# Mutating an antibody Fv against a GFA family protein

The target was a GFA family protein from Alphaproteobacteria.

Target sequence: MIRAACHCGAVRITVTPAPVWVLDCNCSVCRRYGALWAYSFDRLNNSRLAMTVVQGADALESYLWNDCEIGFCRCKTCGCLTHHVAMETPDTIRGVNARMFVGFDPDSVTIYRSDNAHTGFFWTRPDEPIWPGAQPPVPPEEWR

Starting Fv, numbered sequentially along each chain: VH: QVQLQESGPGLVKPSETLSLTCTVSGFLHILSVIHWVRQAPGKGLEWLGVILLIGETEYNTPFTSRLTISVDTSKNQFSLKLSSVTAADTAVYYCARTLEYTLKHWGQGTLVTVSS VL: EIVLTQSPDFQSVTPKEKVTITCRASQSVGTYLHWYQQKPDQSPKLLIKHASTLHSGIPSRFSGSGSGTDFTLTINSLEAEDAATYYCQQVNSYPWTFGQGTKLEIK

Modelled complex:
């Protein structure tokens, strides 16, 4: 069982079993937060992670993105991005930010990278850069 | 903003393999699922199968021996291959995307005719 | 496999009338049932998700109800643009299945 918390401790999540890989997504939101995603998939070998908010559900707020399909959930107090959900099923965690894991060691998991800034697809090896060099459009609020 | 577009030959000879490509543009979350659905002329919608971006598949039972759905993540492309086709496989073929349970984004469809 | 049976297969309707289309599942699908609209030579368009939730951008004259095995799509004041074929779809279990469709035409 892995424990995850935001910096102030108001939001607490459990993940069971421990994930064996995480994703470094480069989309405009994920890049800015520096998020590393442990995903819950029904059909992956790394899938069926039980991910539960055990404290602080009322201390969360969401940033909706991608035609309001994705809710990036963060602590209202410290701003830590703890997890994300699909807005079709907003009560189910789809990814937990592994940077929130208590005692997180990035050398203890395989980190894969993806190019969600352009292609929306994945590469598979942690040692290959997949940045195509292009960036998303500048945010409307000037310096988002 | 997700857009899908099917492409492939419009005519396939009986007993050969039907091969289609679905090209996706815009952002795809890793949990996105690509479905293939077909519609014979004047008939209803028939679900063929599904692929996750990570390559896991599920096929409709009548097609398990003939159908292959695959993904090339470097090209944002999904492929459908249906072997040993007959005139009964003549249809408009759609690819469609869902994040969870709803098919919100559909391609325009491509007609494939099976004829000698 | 879960079979979905729609009723009626076809209906000729007058503008501003109320239209009701039913979908019956061969076994319970809970609320994992969606409704789609398909106009001639177009791709299907999502109308109602999870039995009763109106999809974003769909006019409020459309509504859905039901759970388990019996479901209803209602168009409260039909407009000419609603002439189309309507499909229910279950997503409770693979394989996903569609109803046979209900074609609405305007008189």

However plausible, all structures and binding effects described here were computed, not measured.

## 1. Heavy L52F and T57S

In CDR-H2, heavy L52 rested against target R43, while T57 had no lasting target contact. The predicted verdict on this pair was neutral for binding, so the starting Fv remained the parent. F52 still met R43 and S57 stayed free, suggesting that the aromatic ring added little.

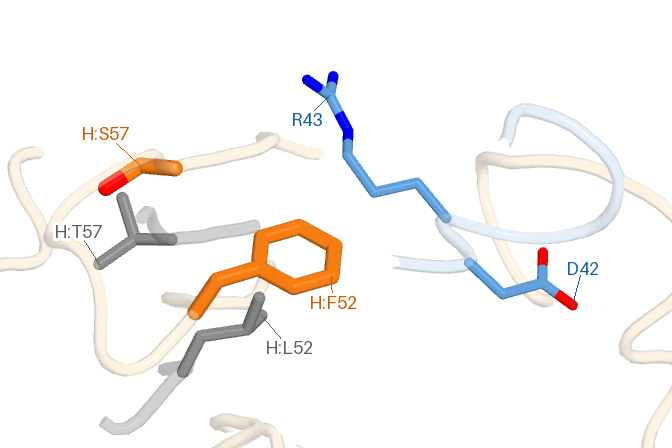
Heavy L52F and T57S with target D42 and R43, showing old side chains in gray, new ones in orange and target residues in blue. The close-ups each come from a single predicted structure, whose polar contacts are dashed; some don't hold up in repeat predictions, and the text doesn't count them.

## 2. Heavy T102A

Heavy T102 in CDR-H3 lay against target E88, hydrogen-bonding to it through both backbone and side chain. With T102A, the Fv was predicted to bind far less avidly. The mutant could not be placed reliably on the target, but losing the hydroxyl that partnered the E88 carboxylate was a likely cause.

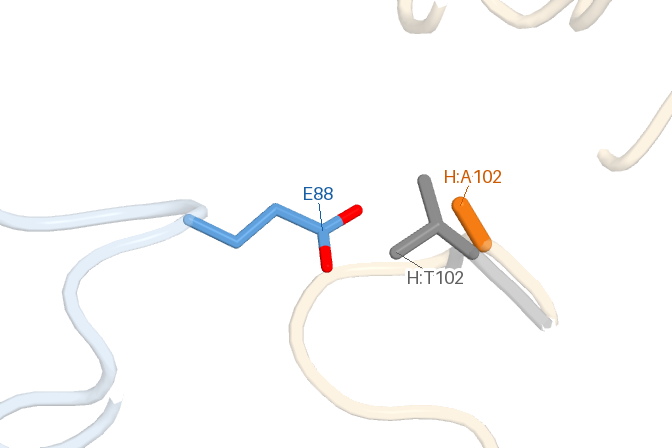
Heavy T102A overlaid on the parent's pose, beside target E88.

## 3. Heavy F27L and T57P

Heavy F27 in CDR-H1 nestled against target W65, N66 and N116, whereas heavy T57 had no regular partner. Relative to the parent, these mutations made a poorer predicted binder. No dependable pose emerged. Either the lost ring or proline's constraint on the backbone could have been responsible.

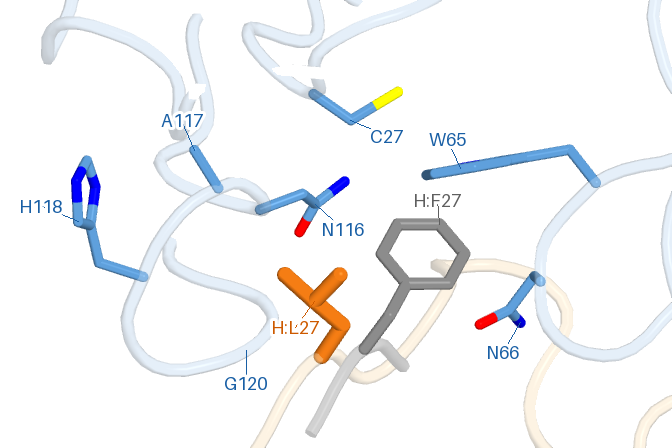
Heavy F27L near target W65, N66 and N116.

## 4. Heavy V33K

Heavy V33 in CDR-H1 made no persistent target contact. For the V33K mutant, the computed strength of binding grew greatly, and it became the parent. K33 formed a salt bridge with target D42, and the light N92 backbone gained a hydrogen bond to target R43. The long, positive lysine probably reached a charge that valine had left unpaired.

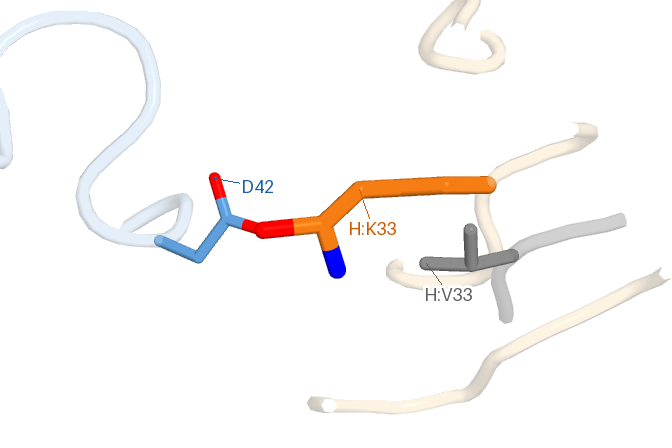
Heavy V33K beside target D42.

## 5. Heavy T98S and E100D

In CDR-H3, heavy T98 had no steady partner. Heavy E100 touched target A86 and E88, hydrogen-bonded to T89 and formed a salt bridge with R94. The prediction classed this mutant as affinity-enhancing, and both mutations joined V33K in the parent.

S98 stayed free. D100 kept the bonds to T89 and R94, although it sat near the like charges of target D42 and E88. Elsewhere, heavy K33 gained a hydrogen bond to target N45, light Y32 gained one to R43, and heavy Y101 met L44. The shorter acid may have helped the loop settle, but neither mutation was tested alone.

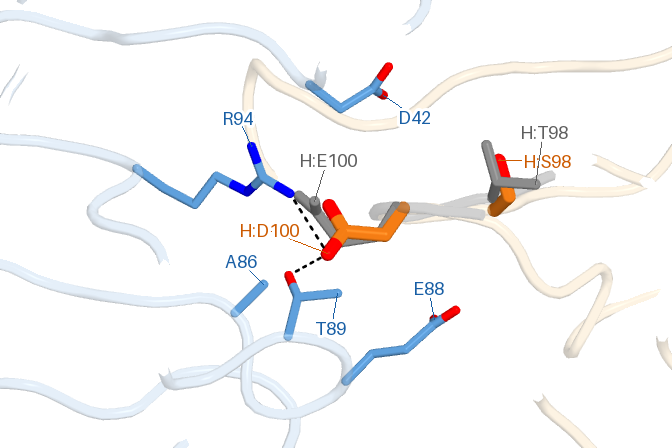
Heavy E100D and T98S with target D42, E88, T89 and R94.

## 6. Heavy I30W and K33Y

Heavy I30 in CDR-H1 sat among target W21, L23 and Y39, while heavy K33 bonded to D42 and N45. The expectation from modelling was that this pair weakened binding greatly. The pose was uncertain. Tyrosine could not keep the salt bridge, and tryptophan may have crowded the hydrophobic patch.

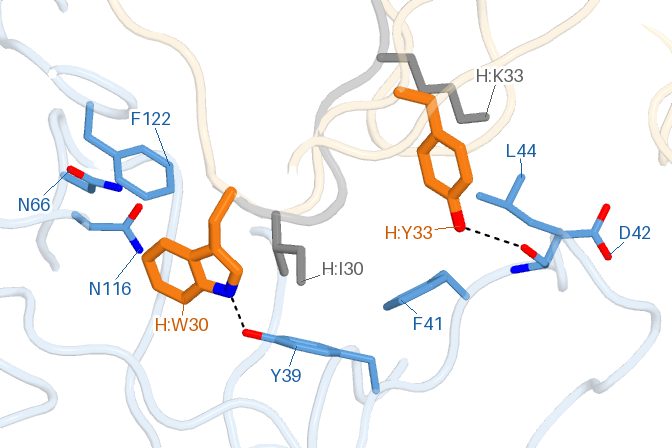
Heavy I30W and K33Y near target Y39, F41 and D42.

## 7. Heavy E56D and Y101K

Heavy E56 in CDR-H2 touched target N45. Heavy Y101 in CDR-H3 lay across target D42, L44 and T89, its backbone hydrogen-bonded to E88. The computed verdict was strongly destabilizing for binding. D56 found a salt bridge with target R43, but K101 kept only the backbone bond. Losing the ring's packing plausibly outweighed the new charge pair.

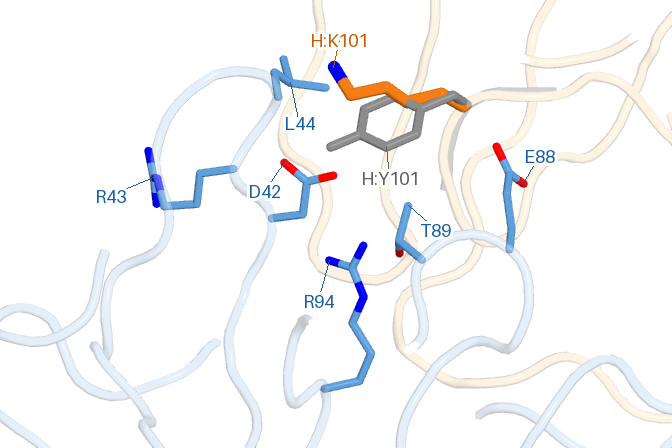
Heavy Y101K with target D42, L44, E88 and T89.

## 8. Heavy F27W and Y101H

Heavy F27 contacted target W65, N66 and N116, and heavy Y101 covered D42, L44 and T89. With both rings exchanged, the Fv was expected to bind much less avidly. W27 retained its neighbours and added a hydrogen bond to N116, whereas H101 held only its backbone bond to target E88. That made the smaller, more polar histidine the likelier cause.

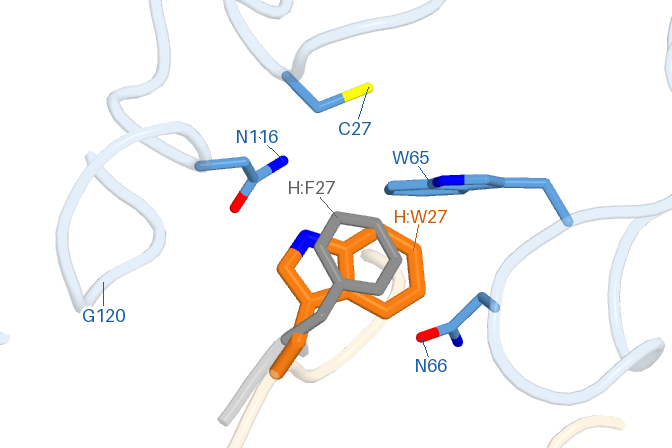
Heavy F27W among target W65, N66 and N116.

## 9. Heavy L52N and Y101K

Heavy L52 now leaned on target F41 and N45, and heavy Y101 on D42, L44 and T89. Relative to the parent, this mutant was a far poorer binder in the model. The Fv shifted: N52 touched L44 and hydrogen-bonded to N45, K101 merely grazed target E88, and heavy K33 lost its salt bridge. The two original side chains may have held the Fv in register.

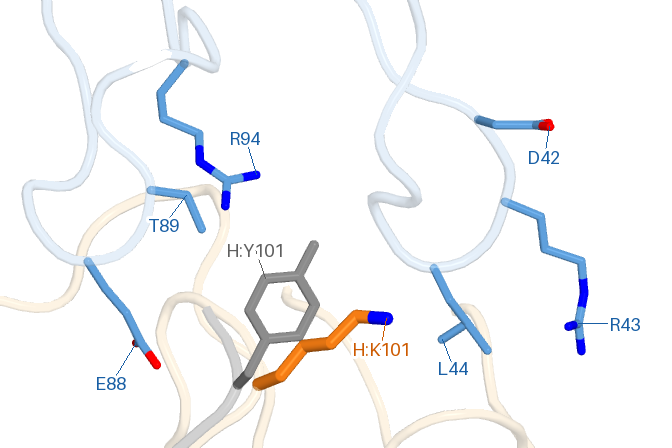
Heavy Y101K near target D42, L44, E88 and T89.

## 10. Heavy K33S

Heavy K33 paired with target D42 and hydrogen-bonded to N45. For the K33S mutant, predicted binding strength shrank sharply. Serine made no lasting target contact, just like the original valine. Polarity alone apparently could not replace lysine's reach and charge.

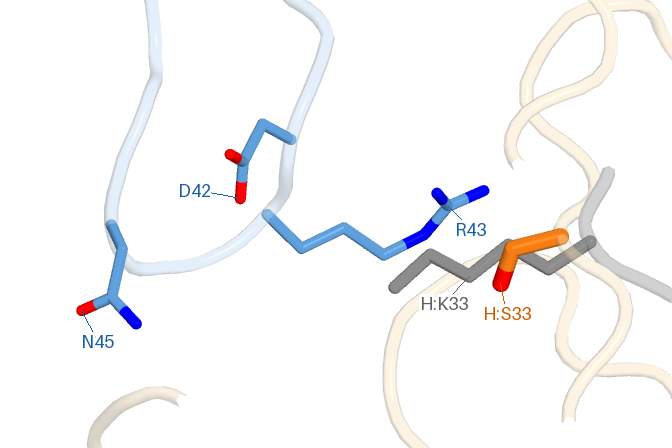
Heavy K33S with target D42, R43 and N45.

## 11. Heavy K104G

Heavy K104 in CDR-H3 formed a salt bridge with target E69. K104G was computed to be strongly affinity-lowering. Glycine offered no replacement contact, and a new hydrogen bond from heavy Q1 to target D67 did not compensate. The lost charge pair, perhaps together with a looser backbone, probably explained the drop.

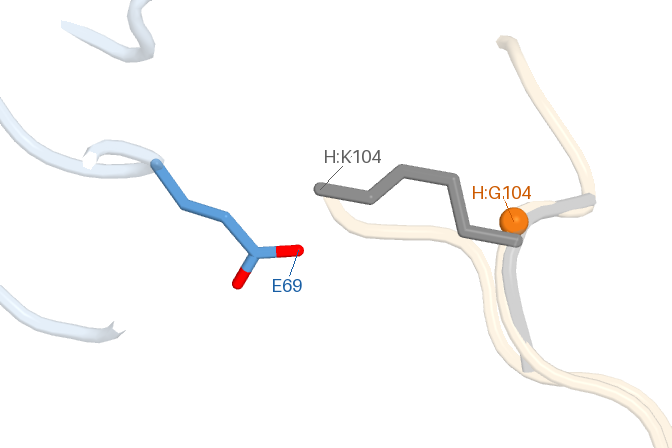
Heavy K104G beside target E69.

## 12. Heavy L31Y and light S93A

Heavy L31 in CDR-H1 fitted against target Y39, F41 and R94, while light S93 in CDR-L3 only brushed L44. The model's estimate was that these mutations weakened binding. Y31 gained a hydrogen bond to the target S40 backbone but left Y39, and light A93 had no regular partner. Leucine may have fitted the aromatic patch better, though the light mutation could also have contributed.

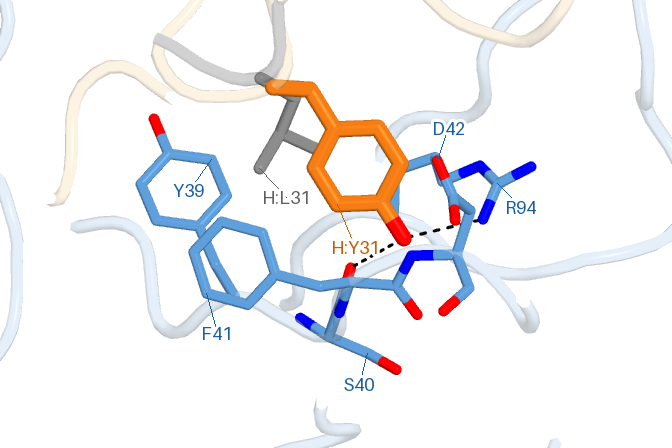
Heavy L31Y among target Y39, S40, F41 and R94.

## 13. Heavy I30V

Heavy I30 occupied the hydrophobic patch of target W21, L23 and Y39. The predicted verdict on trimming it to valine was strongly destabilizing for binding. V30 kept L23 and Y39 but traded W21 for target F122, and hydrogen bonds from heavy K33 and light Y32 disappeared. Isoleucine's extra carbon may have helped seat the wider interface.

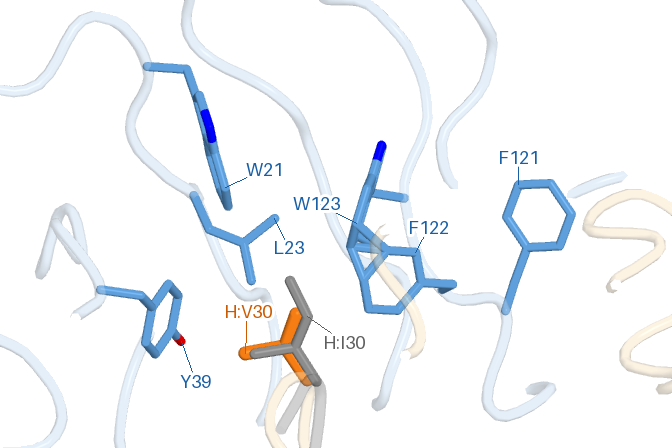
Heavy I30V with target W21, L23, Y39 and F122.

## 14. Heavy H29T and Y101H

Heavy H29 in CDR-H1 touched target Y39 and I70 and hydrogen-bonded to H84. Heavy Y101 spanned target D42, L44 and T89. With these mutations, the modelled Fv bound far less avidly. T29 retained only I70, and H101 just skimmed target E88 and T89. Both smaller side chains gave up contacts, so both may have mattered.

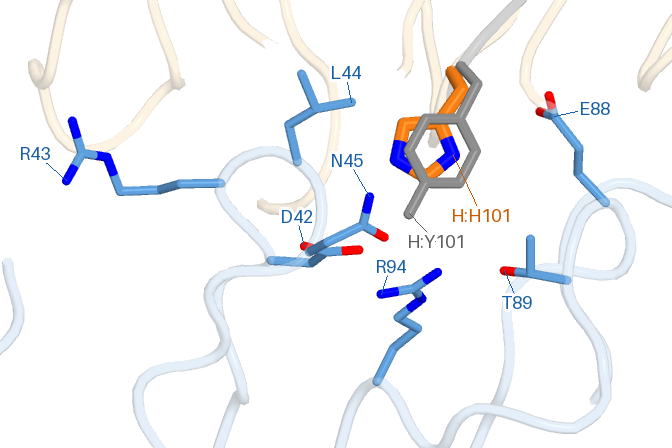
Heavy Y101H near target D42, L44, E88 and T89.

## 15. Heavy G26A and L28Q

In CDR-H1, heavy G26 had no stable target contact, and heavy L28 lightly brushed target N116, G120 and F121. Relative to the parent, the pair made a much poorer predicted binder. A26 grazed G120, Q28 rested on F121, and heavy F27 parted from target W65. These modest changes did not clearly explain so large a loss, though the loop may have needed glycine's flexibility.

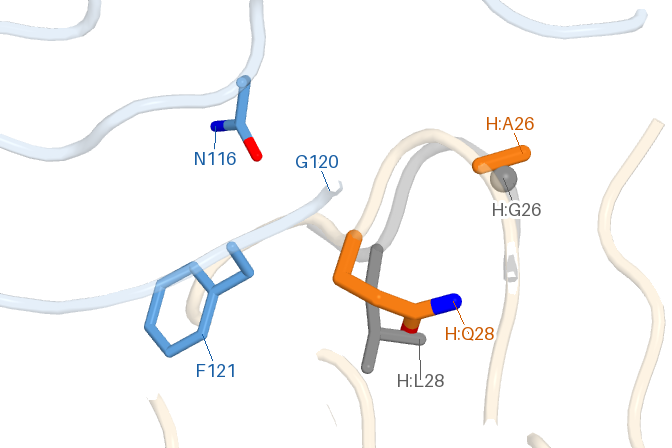
Heavy G26A and L28Q with target N116, G120 and F121.

## 16. Heavy E56D and D100E

Heavy E56 lay against target N45, while heavy D100 engaged target E88, T89 and R94. For this mutant, the computed strength of binding shrank. D56 formed a salt bridge with target R144, and E100 kept R94 and regained A86 but lost the hydrogen bond to T89. This fitted a preference for aspartate at heavy position 100, without excluding a cost from E56D.

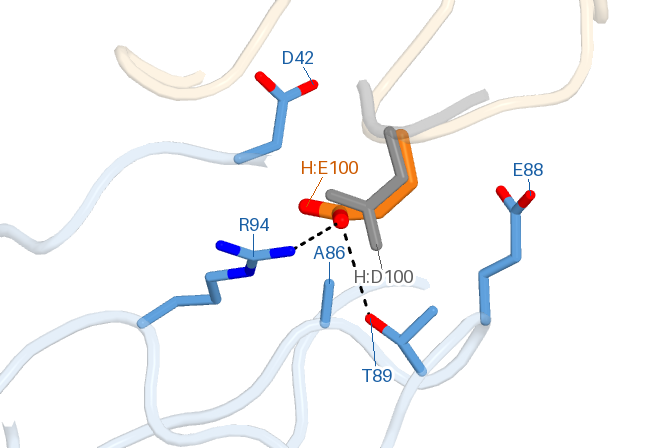
Heavy D100E with target A86, E88, T89 and R94.

## The resulting Fv and what the predictions favored

The best design was mutant 5, carrying heavy V33K, T98S and E100D. It was predicted to bind far better than the starting Fv, with a confidently modelled interface.

Final sequence: VH: QVQLQESGPGLVKPSETLSLTCTVSGFLHILSKIHWVRQAPGKGLEWLGVILLIGETEYNTPFTSRLTISVDTSKNQFSLKLSSVTAADTAVYYCARSLDYTLKHWGQGTLVTVSS VL: EIVLTQSPDFQSVTPKEKVTITCRASQSVGTYLHWYQQKPDQSPKLLIKHASTLHSGIPSRFSGSGSGTDFTLTINSLEAEDAATYYCQQVNSYPWTFGQGTKLEIK

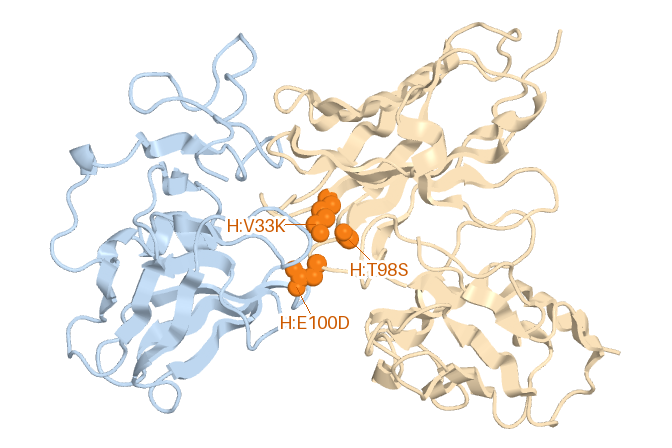
The whole complex, with the target in pale blue, the Fv in pale orange and the mutated side chains as orange spheres.

The predictions favored matched charges: heavy K33 reaching target D42, heavy R97 and K104 pairing with E69, and an acid at heavy 100, possibly best as aspartate, facing R94. They also favored a hydroxyl at heavy 102 for target E88 and isoleucine at heavy 30 for the patch of W21, L23 and Y39. Single mutations gave the clearest evidence for heavy positions 30, 33, 102 and 104.

Less directly, paired mutations supported keeping heavy F27, H29, L31 and especially Y101 for their aromatic or hydrophobic packing, along with G26 and L28. The predictions argued against shortening the hydrophobic anchors, removing either lysine's charge, or trading an established packing surface for a new polar bond elsewhere.